Mutating a nanobody against a cysteine-rich CPCC protein

An aspartate projects from a helix of the target, the cysteine-rich CPCC protein from Bacillales, and the starting nanobody curls its CDR2 loop around it, holding it with backbone hydrogen bonds. The structures and binding changes described here all come from computational prediction, with nothing measured at the bench.

Target sequence: MQNLCLVCGYGQLYEPPVDERGISSDEICPCCGFHYGLDDDDIRDGMNVYEKWREDWISGGCLWFSEGRKPPEDWNPVRQLQGASGSLSENKK

Starting nanobody: QVQLVESGGGLVQAEGSLRLSCLVSGDIPKFYRMGWYRQAPGKQREFVARILNAGTTFYADSVRGRFTISKDNSKKTLYLQMGSLQPEDTAVYYCRLDNGSDYWGQGTQVTVSS

Here is the predicted structure of the unmutated complex.
Amino acid sequence: MQNLCLVCGYGQLYEPPVDERGISSDEICPCCGFHYGLDDDDIRDGMNVYEKWREDWISGGCLWFSEGRKPPEDWNPVRQLQGASGSLSENKK
Amino acid sequence: QVQLVESGGGLVQAEGSLRLSCLVSGDIPKFYRMGWYRQAPGKQREFVARILNAGTTFYADSVRGRFTISKDNSKKTLYLQMGSLQPEDTAVYYCRLDNGSDYWGQGTQVTVSS
């Protein structure tokens, strides 16, 4: 299994974003900028934080976040979202 | 290369209001997100509010409905409008900017008297 970002579907995270015990990795996704362990800190507000972040990222133009890690060759954010749609839906809960 | 300076803190009575400002200067990146955090004496720093690049906002449950985060890109300033303040809101409030590198201001003290 690829280490998929739960927000944008980027598939080359260094670690699983959340482990089997529910502990976040502390990694920042280079694609969408979500910081696991920090940006998911307030799940008690009843909102799906990954979905809201995704919507903001999409409305902002699906831009690559990181200045230090470059996008993969032939990176396409629409294709990335489409290819990961099943996985992102399953992690919505 | 990015500097953050908070202002607007002070002493206020319970149920009062304050507006915090955070001025951003230096080499400001094109894509970033900002937020407010706070730390009361003897406690860990906690999340208060966040605003994303396209304007989406998040709030801690303890402040939802009372605080409003906003930004003015032309003034390079982040705001936190705090209403219905209570003594438990007493803390040093920190501005944060994140573009893959993490920048923090030095904080501004908010004290809410009962």
């Amino acid at each position: 299994m690829q280490n998929l970002c739960l927000v944008c579907g980027y598939g080359q995270l260094y670690e699983p974003p959340v482990d089997e015990r529910g502990i976040s990795s502390d990694e920042i996704c280079p694609c969408c900028g979500f910081h696991y362990g920090l940006d998911d800190d307030d799940i008690r507000d009843g909102m799906n934080v990954y979905e809201k972040w995704r919507e903001d990222w999409i409305s902002g133009g699906c831009l690559w976040f990181s200045e230090g890690r470059k996008p993969p060759e032939d990176w396409n954010p629409v294709r990335q979202l489409q290819g990961a749609s099943g996985s992102l839906s399953e992690n919505k809960k | 290369q990015v500097q953050l300076v908070e202002s607007g803190g002070g002493l206020v009575q319970a149920e009062g209001s304050l507006r915090l400002s955070c001025l951003v200067s230096g080499d400001i990146p094109k894509f970033y997100r900002m937020g407010w955090y706070r730390q009361a004496p003897g406690k860990q720093r906690e999340f208060v509010a966040r605003i994303l690049n396209a304007g989406t906002t998040f709030y801690a449950d303890s402040v939802r409905g009372r605080f409003t985060i906003s930004k003015d890109n032309s003034k390079k300033t982040l705001y936190l409008q705090m209403g219905s303040l209570q003594p438990e809101d007493t803390a040093v409030y920190y501005c944060r900017l994140d573009n893959g590198s993490d920048y923090w201001g030095q904080g501004t003290q908010v004290t809410v008297s009962s």

Numbering is sequential along each chain and follows no antibody scheme. The aspartate is target D56. The site also includes the target's W53, a hydrophobic stretch at L63 and F65, and an acidic patch at D39 and D42. Each variant is made from, and compared with, the best design so far, which I call the baseline.

1. L52->D makes predicted binding far weaker. In the starting nanobody, this CDR2 leucine rests against target W53 and D56, whereas the variant cannot be placed on the target with confidence. Aspartate probably costs both by removing the nonpolar cover from the tryptophan and by bringing a negative charge close to D56. The leucine stays.

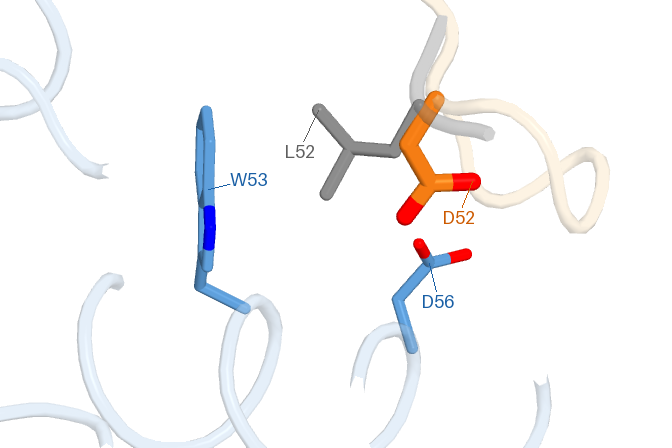
L52->D laid onto the earlier pose, with the old side chain in gray, the new one in orange, and target W53 and D56 in blue. Here and below, any dashes link polar atoms that lie close in one sampled model; some don't hold up in repeat predictions, and the text doesn't count them.

2. G55->K has a large negative predicted effect. The binder's glycine gives a backbone hydrogen bond to target D56, and with lysine no reliable binding mode emerges. Glycine can adopt backbone angles that strain other residues, so my reading is that this CDR2 turn needs that freedom or lacks room for a long side chain. The baseline is unchanged.

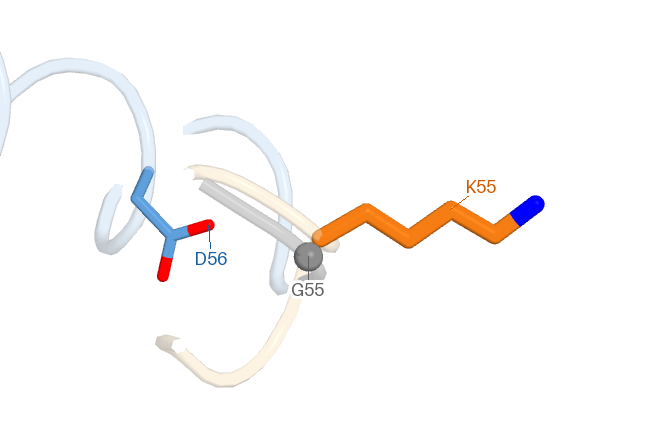
G55->K beside target D56.

3. With N53->Y, predicted binding is stronger. The asparagine only grazes target D56, while the tyrosine makes a backbone hydrogen bond to it and lies against target G60 and L63. Binder A54 also gains contact with target S59. A helical glycine leaves a shallow space that a flat ring can cover, which plausibly explains the gain. Y53 enters the baseline.

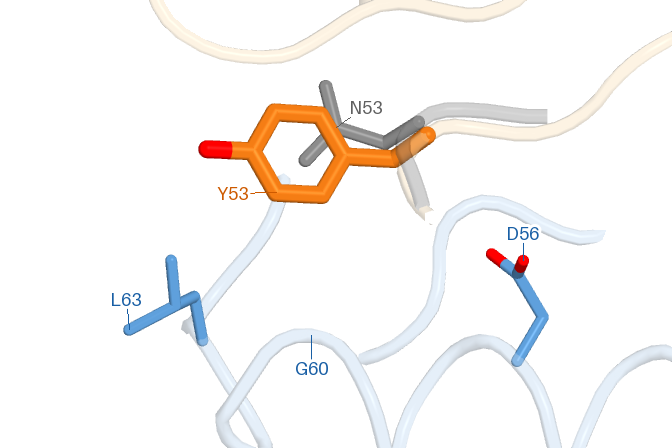
N53->Y with target D56, G60 and L63.

4. R50->K + N99->S makes predicted binding much stronger. Binder R50 forms a salt bridge with target D39, and K50 pairs with both D39 and D42. Position 99 in CDR3 skims target F65 before and after, and binder T57 loses its backbone hydrogen bond to target K52. Lysine's compact charged tip may fit the acidic patch better, but neither mutation is tested alone, so the credit belongs to the pair. Both are carried forward.

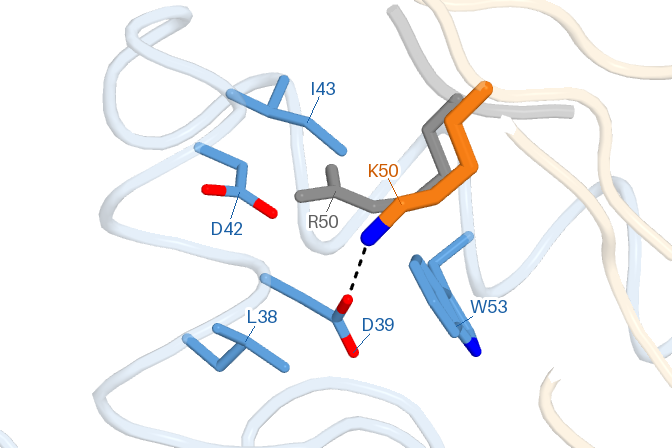
R50->K among target L38, D39, D42, I43 and W53.

5. For F58->Y, the predicted effect is strongly negative. The binder's phenylalanine nestles against target I43, V49 and K52; tyrosine keeps V49 and K52 but loses I43. Binder F47 also parts from I43, and binder R33 stops packing against target G33. The added hydroxyl seems poorly accommodated on this largely nonpolar surface and may shift the whole binding face. F58 is retained.

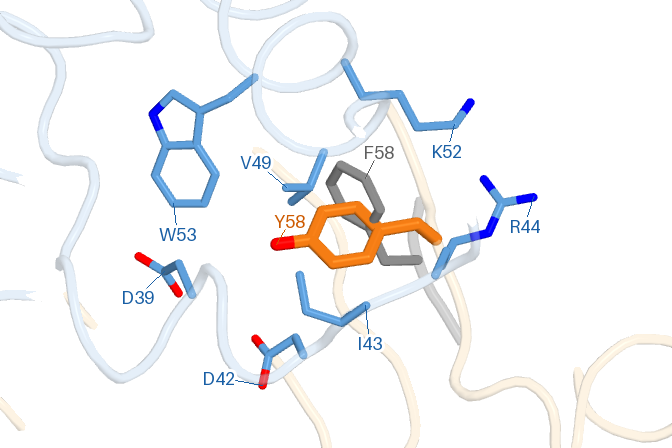
F58->Y and its surroundings, including target I43, V49 and K52.

6. R33->K leaves predicted binding about the same. This CDR1 arginine hydrogen-bonds to the backbone of target G33 and lies across G33, W53 and F65. Lysine keeps the hydrogen bond and the W53 contact, and trades the other packing for a salt bridge to target D39. The gain and losses appear to cancel, and the baseline keeps arginine.

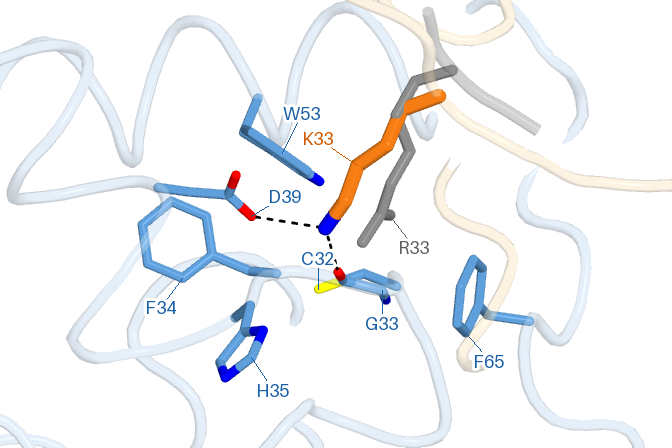
R33->K near target G33, D39, W53 and F65.

7. R33->Y + K50->P weakens predicted binding sharply. In the baseline, binder R33 engages target G33, W53 and F65, while binder K50 pairs with target D39 and D42. The variant has no trustworthy pose to compare. It removes positive charge facing an acidic surface, and proline may also distort the strand leading into CDR2, though this variant cannot separate the causes. Neither mutation is kept.

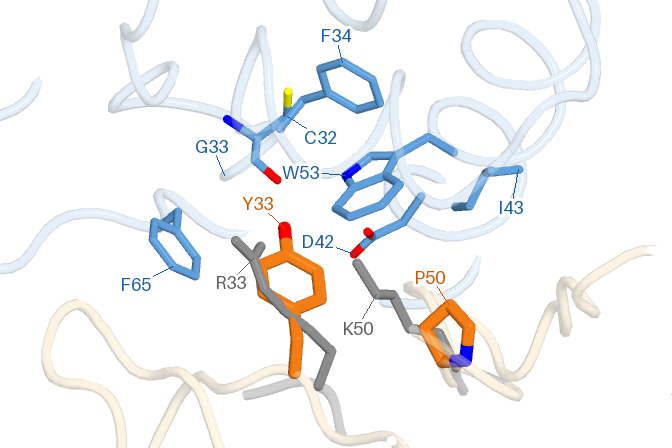
R33->Y + K50->P laid onto the earlier pose, near target G33, D42, W53 and F65.

8. The predicted effect of F31->I is positive. Phenylalanine at this CDR1 position contacts target L63, and isoleucine contacts both L63 and F65. The smaller, branched side chain presumably settles against this hydrophobic pair more closely than a rigid ring can, a reminder that shape can matter more than bulk. I31 joins the baseline.

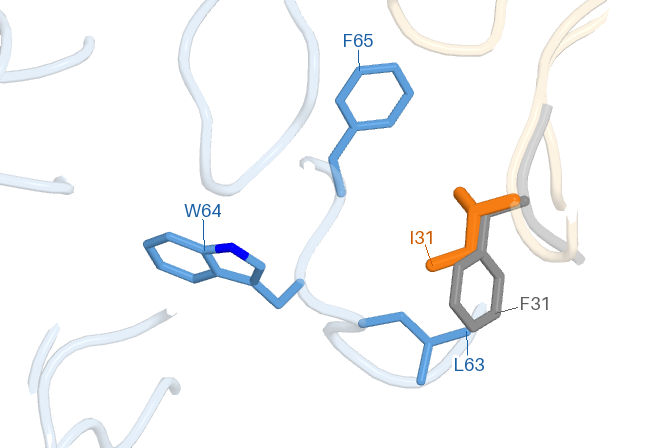
F31->I against target L63, W64 and F65.

9. A54->N + R96->E gives far weaker predicted binding. Binder A54 sits against target D56 and S59, with a backbone hydrogen bond to D56, while R96 in CDR3 only brushes target L38. The variant's placement is too uncertain to read contacts from. Asparagine could crowd the turn, and glutamate could be repelled by the acidic target, but I cannot apportion the loss. Both are dropped.

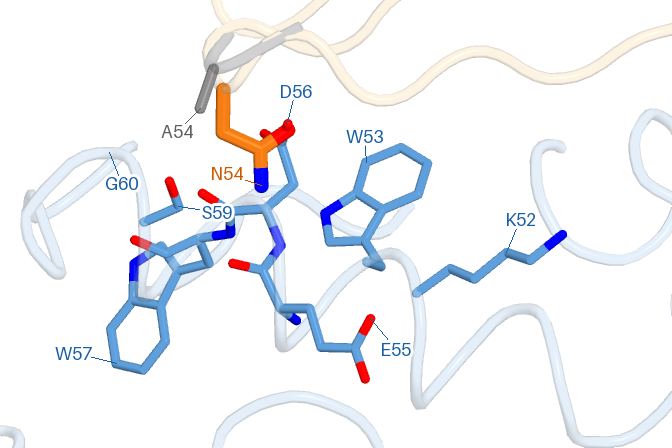
A54->N laid onto the earlier pose, near target D56, S59 and G60.

10. P29->A + G100->S has a negative predicted effect. Binder P29 has no persistent contact, and A29 just reaches target E67. Binder G100 lightly touches target I28 and F65, whereas S100 packs against E67 and hydrogen-bonds to it. Meanwhile, binder K50 loses its salt bridge to target D42. A new bond at the rim may not repay that loss, and the baseline stands.

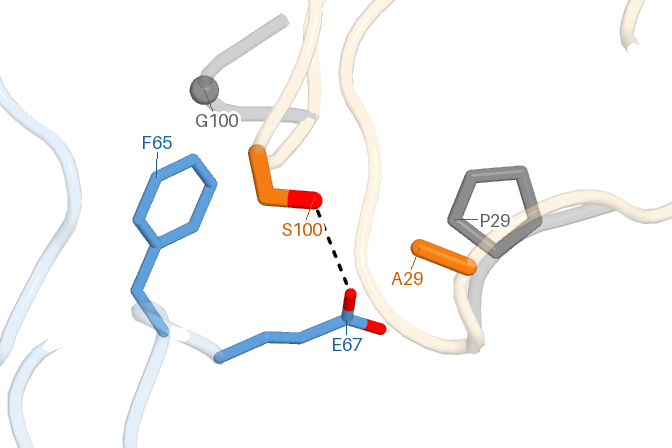
P29->A + G100->S with target F65 and E67.

11. With S99->L, predicted binding is weaker. Leucine makes the same glancing contact with target F65 as serine, and binder P29 gains contact with target E67. These contacts do not explain the decline. One possibility is that the leucine adds hydrophobic surface without finding anywhere to bury it. S99 remains.

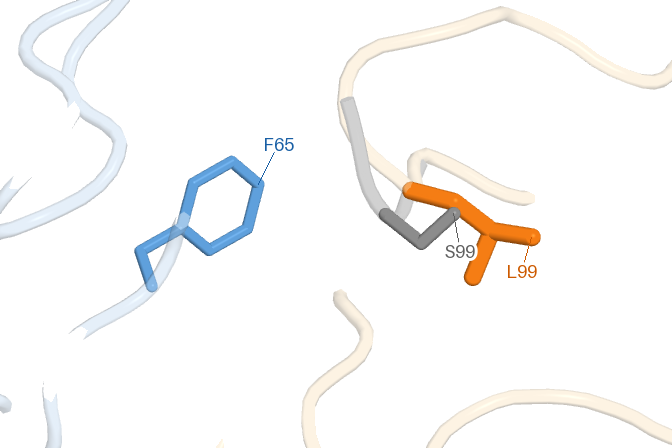
S99->L next to target F65.

12. R33->Y, now on its own, has an essentially neutral predicted effect. Tyrosine preserves the packing against target G33, W53 and F65, and hydrogen-bonds to the backbone of C32 instead of G33. The salt bridge that R33 makes to target D39 in this baseline goes, as does that between binder K50 and target D42. Binder K50 and F58 gain contact with target W53, perhaps in compensation. This tolerance points to proline as the likelier problem in variant 7, although the baseline has since changed. R33 stays.

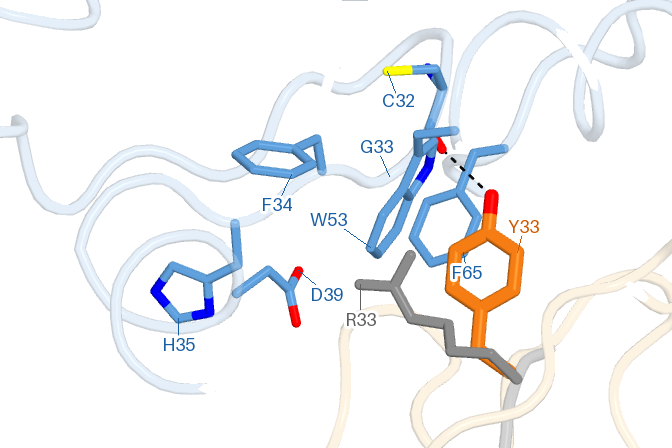
R33->Y near target C32, G33, D39, W53 and F65.

13. Y53->F makes no appreciable difference to predicted binding. Phenylalanine retains the backbone hydrogen bond to target D56 and covers target G60 and L63 as tyrosine does. The hydroxyl therefore looks dispensable, which suggests that the ring supplies the benefit in variant 3. The baseline continues with tyrosine.

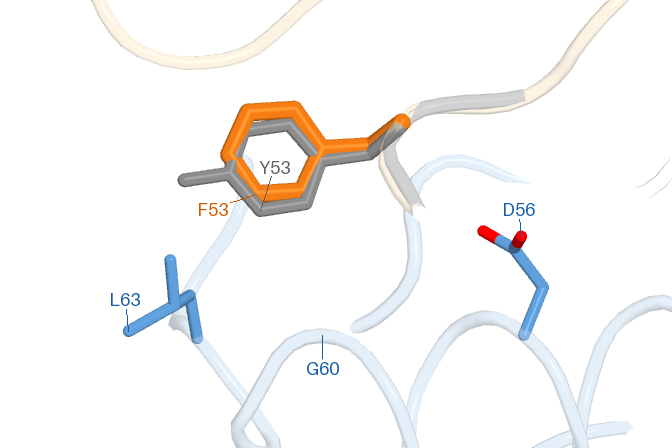
Y53->F with target D56, G60 and L63.

14. L52->G makes predicted binding much weaker. Where leucine packs against target W53 and D56, glycine scarcely reaches D56. Binder R33 leaves target G33 and hydrogen-bonds to the C32 backbone instead. Binder T57 regains its backbone bond to target K52, and binder F58 meets W53, but these adjustments evidently fall short. Since no charge is introduced, lost packing seems sufficient to do serious harm at this position. L52 is kept.

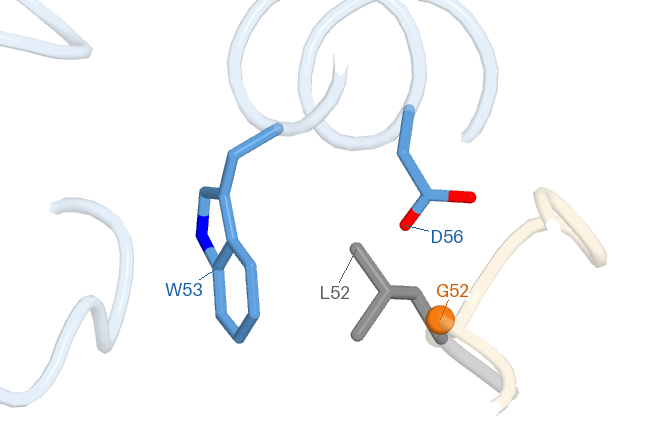
L52->G opposite target W53 and D56.

15. For L52->V + T56->S, the predicted effect is large and negative. Binder L52 covers target W53 and D56, and binder T56 packs against D56 while bonding to it through backbone and side chain. The variant finds no dependable pose. Both mutations look conservative, yet each removes a carbon from what appears to be a close fit, and either or both could be responsible. Neither is adopted.

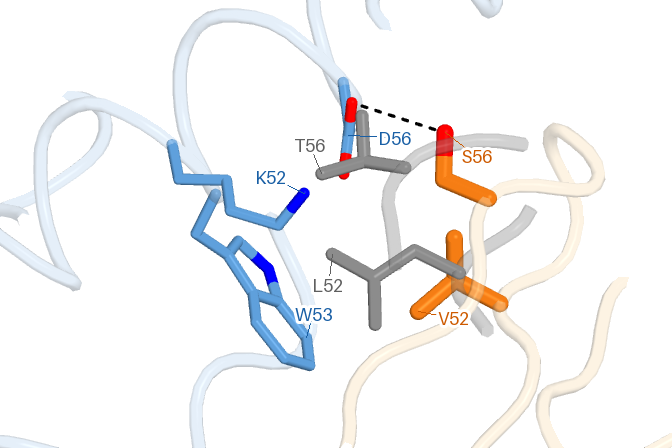
L52->V + T56->S laid onto the earlier pose, with target K52, W53 and D56.

16. K50->S + Y53->H weakens predicted binding. Serine gives up the lysine's salt bridges to target D39 and D42 and makes no lasting contact of its own. Histidine keeps the backbone hydrogen bond to target D56 but no longer covers G60 and L63. Lost charge pairing and a smaller, more polar ring may both contribute. The baseline holds.

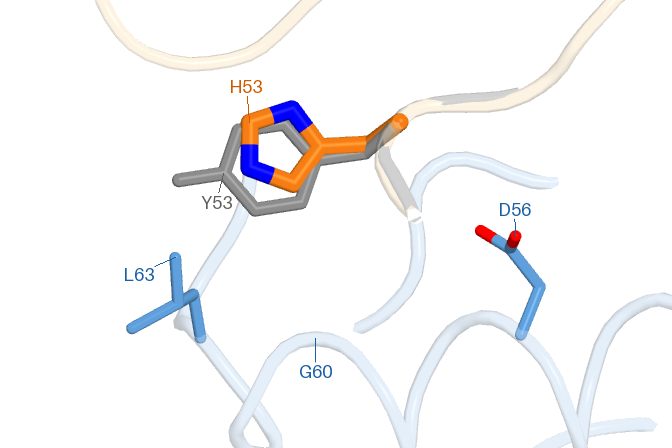
Y53->H with target D56, G60 and L63.

The best design overall is variant 8, which carries F31->I + R50->K + N53->Y + N99->S. Its modelled interface is confident, and its predicted binding is far stronger than that of the starting nanobody.

Final sequence: QVQLVESGGGLVQAEGSLRLSCLVSGDIPKIYRMGWYRQAPGKQREFVAKILYAGTTFYADSVRGRFTISKDNSKKTLYLQMGSLQPEDTAVYYCRLDSGSDYWGQGTQVTVSS

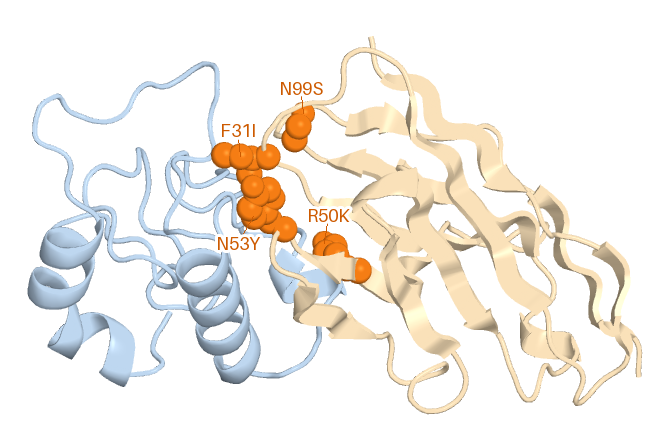
The whole final complex, with the target in pale blue, the binder in pale orange, and side chains that differ from the start as orange spheres.

Against this target, the predictions favor a CDR2 that closely encloses target D56, using the backbone of binder residues 53 to 56 and the hydroxyl of T56. They favor leucine at binder position 52 against target W53, tyrosine or phenylalanine at 53 over target G60 and L63, and glycine at 55. Binder A54 and T56 are sensible to preserve, though each is only mutated alongside another residue. Lysine at binder position 50, facing target D39 and D42, also looks preferable, again on evidence from paired mutations.

On the flanks, the predictions favor well-fitted nonpolar side chains: binder I31 against target L63 and F65, and binder F58 against target I43, V49 and K52. The framework contributes too, with binder Y37 and F47 meeting target D42. Binder position 33 accepts arginine, lysine or tyrosine, each long enough to touch target W53 and hydrogen-bond to the target backbone.

The predictions argue against glycine or aspartate at binder position 52, lysine at 55, a hydroxyl on the ring at 58, leucine at 99 and probably proline at 50. Extra contacts at the rim, around target E67, bring no predicted gain in the variants that make them.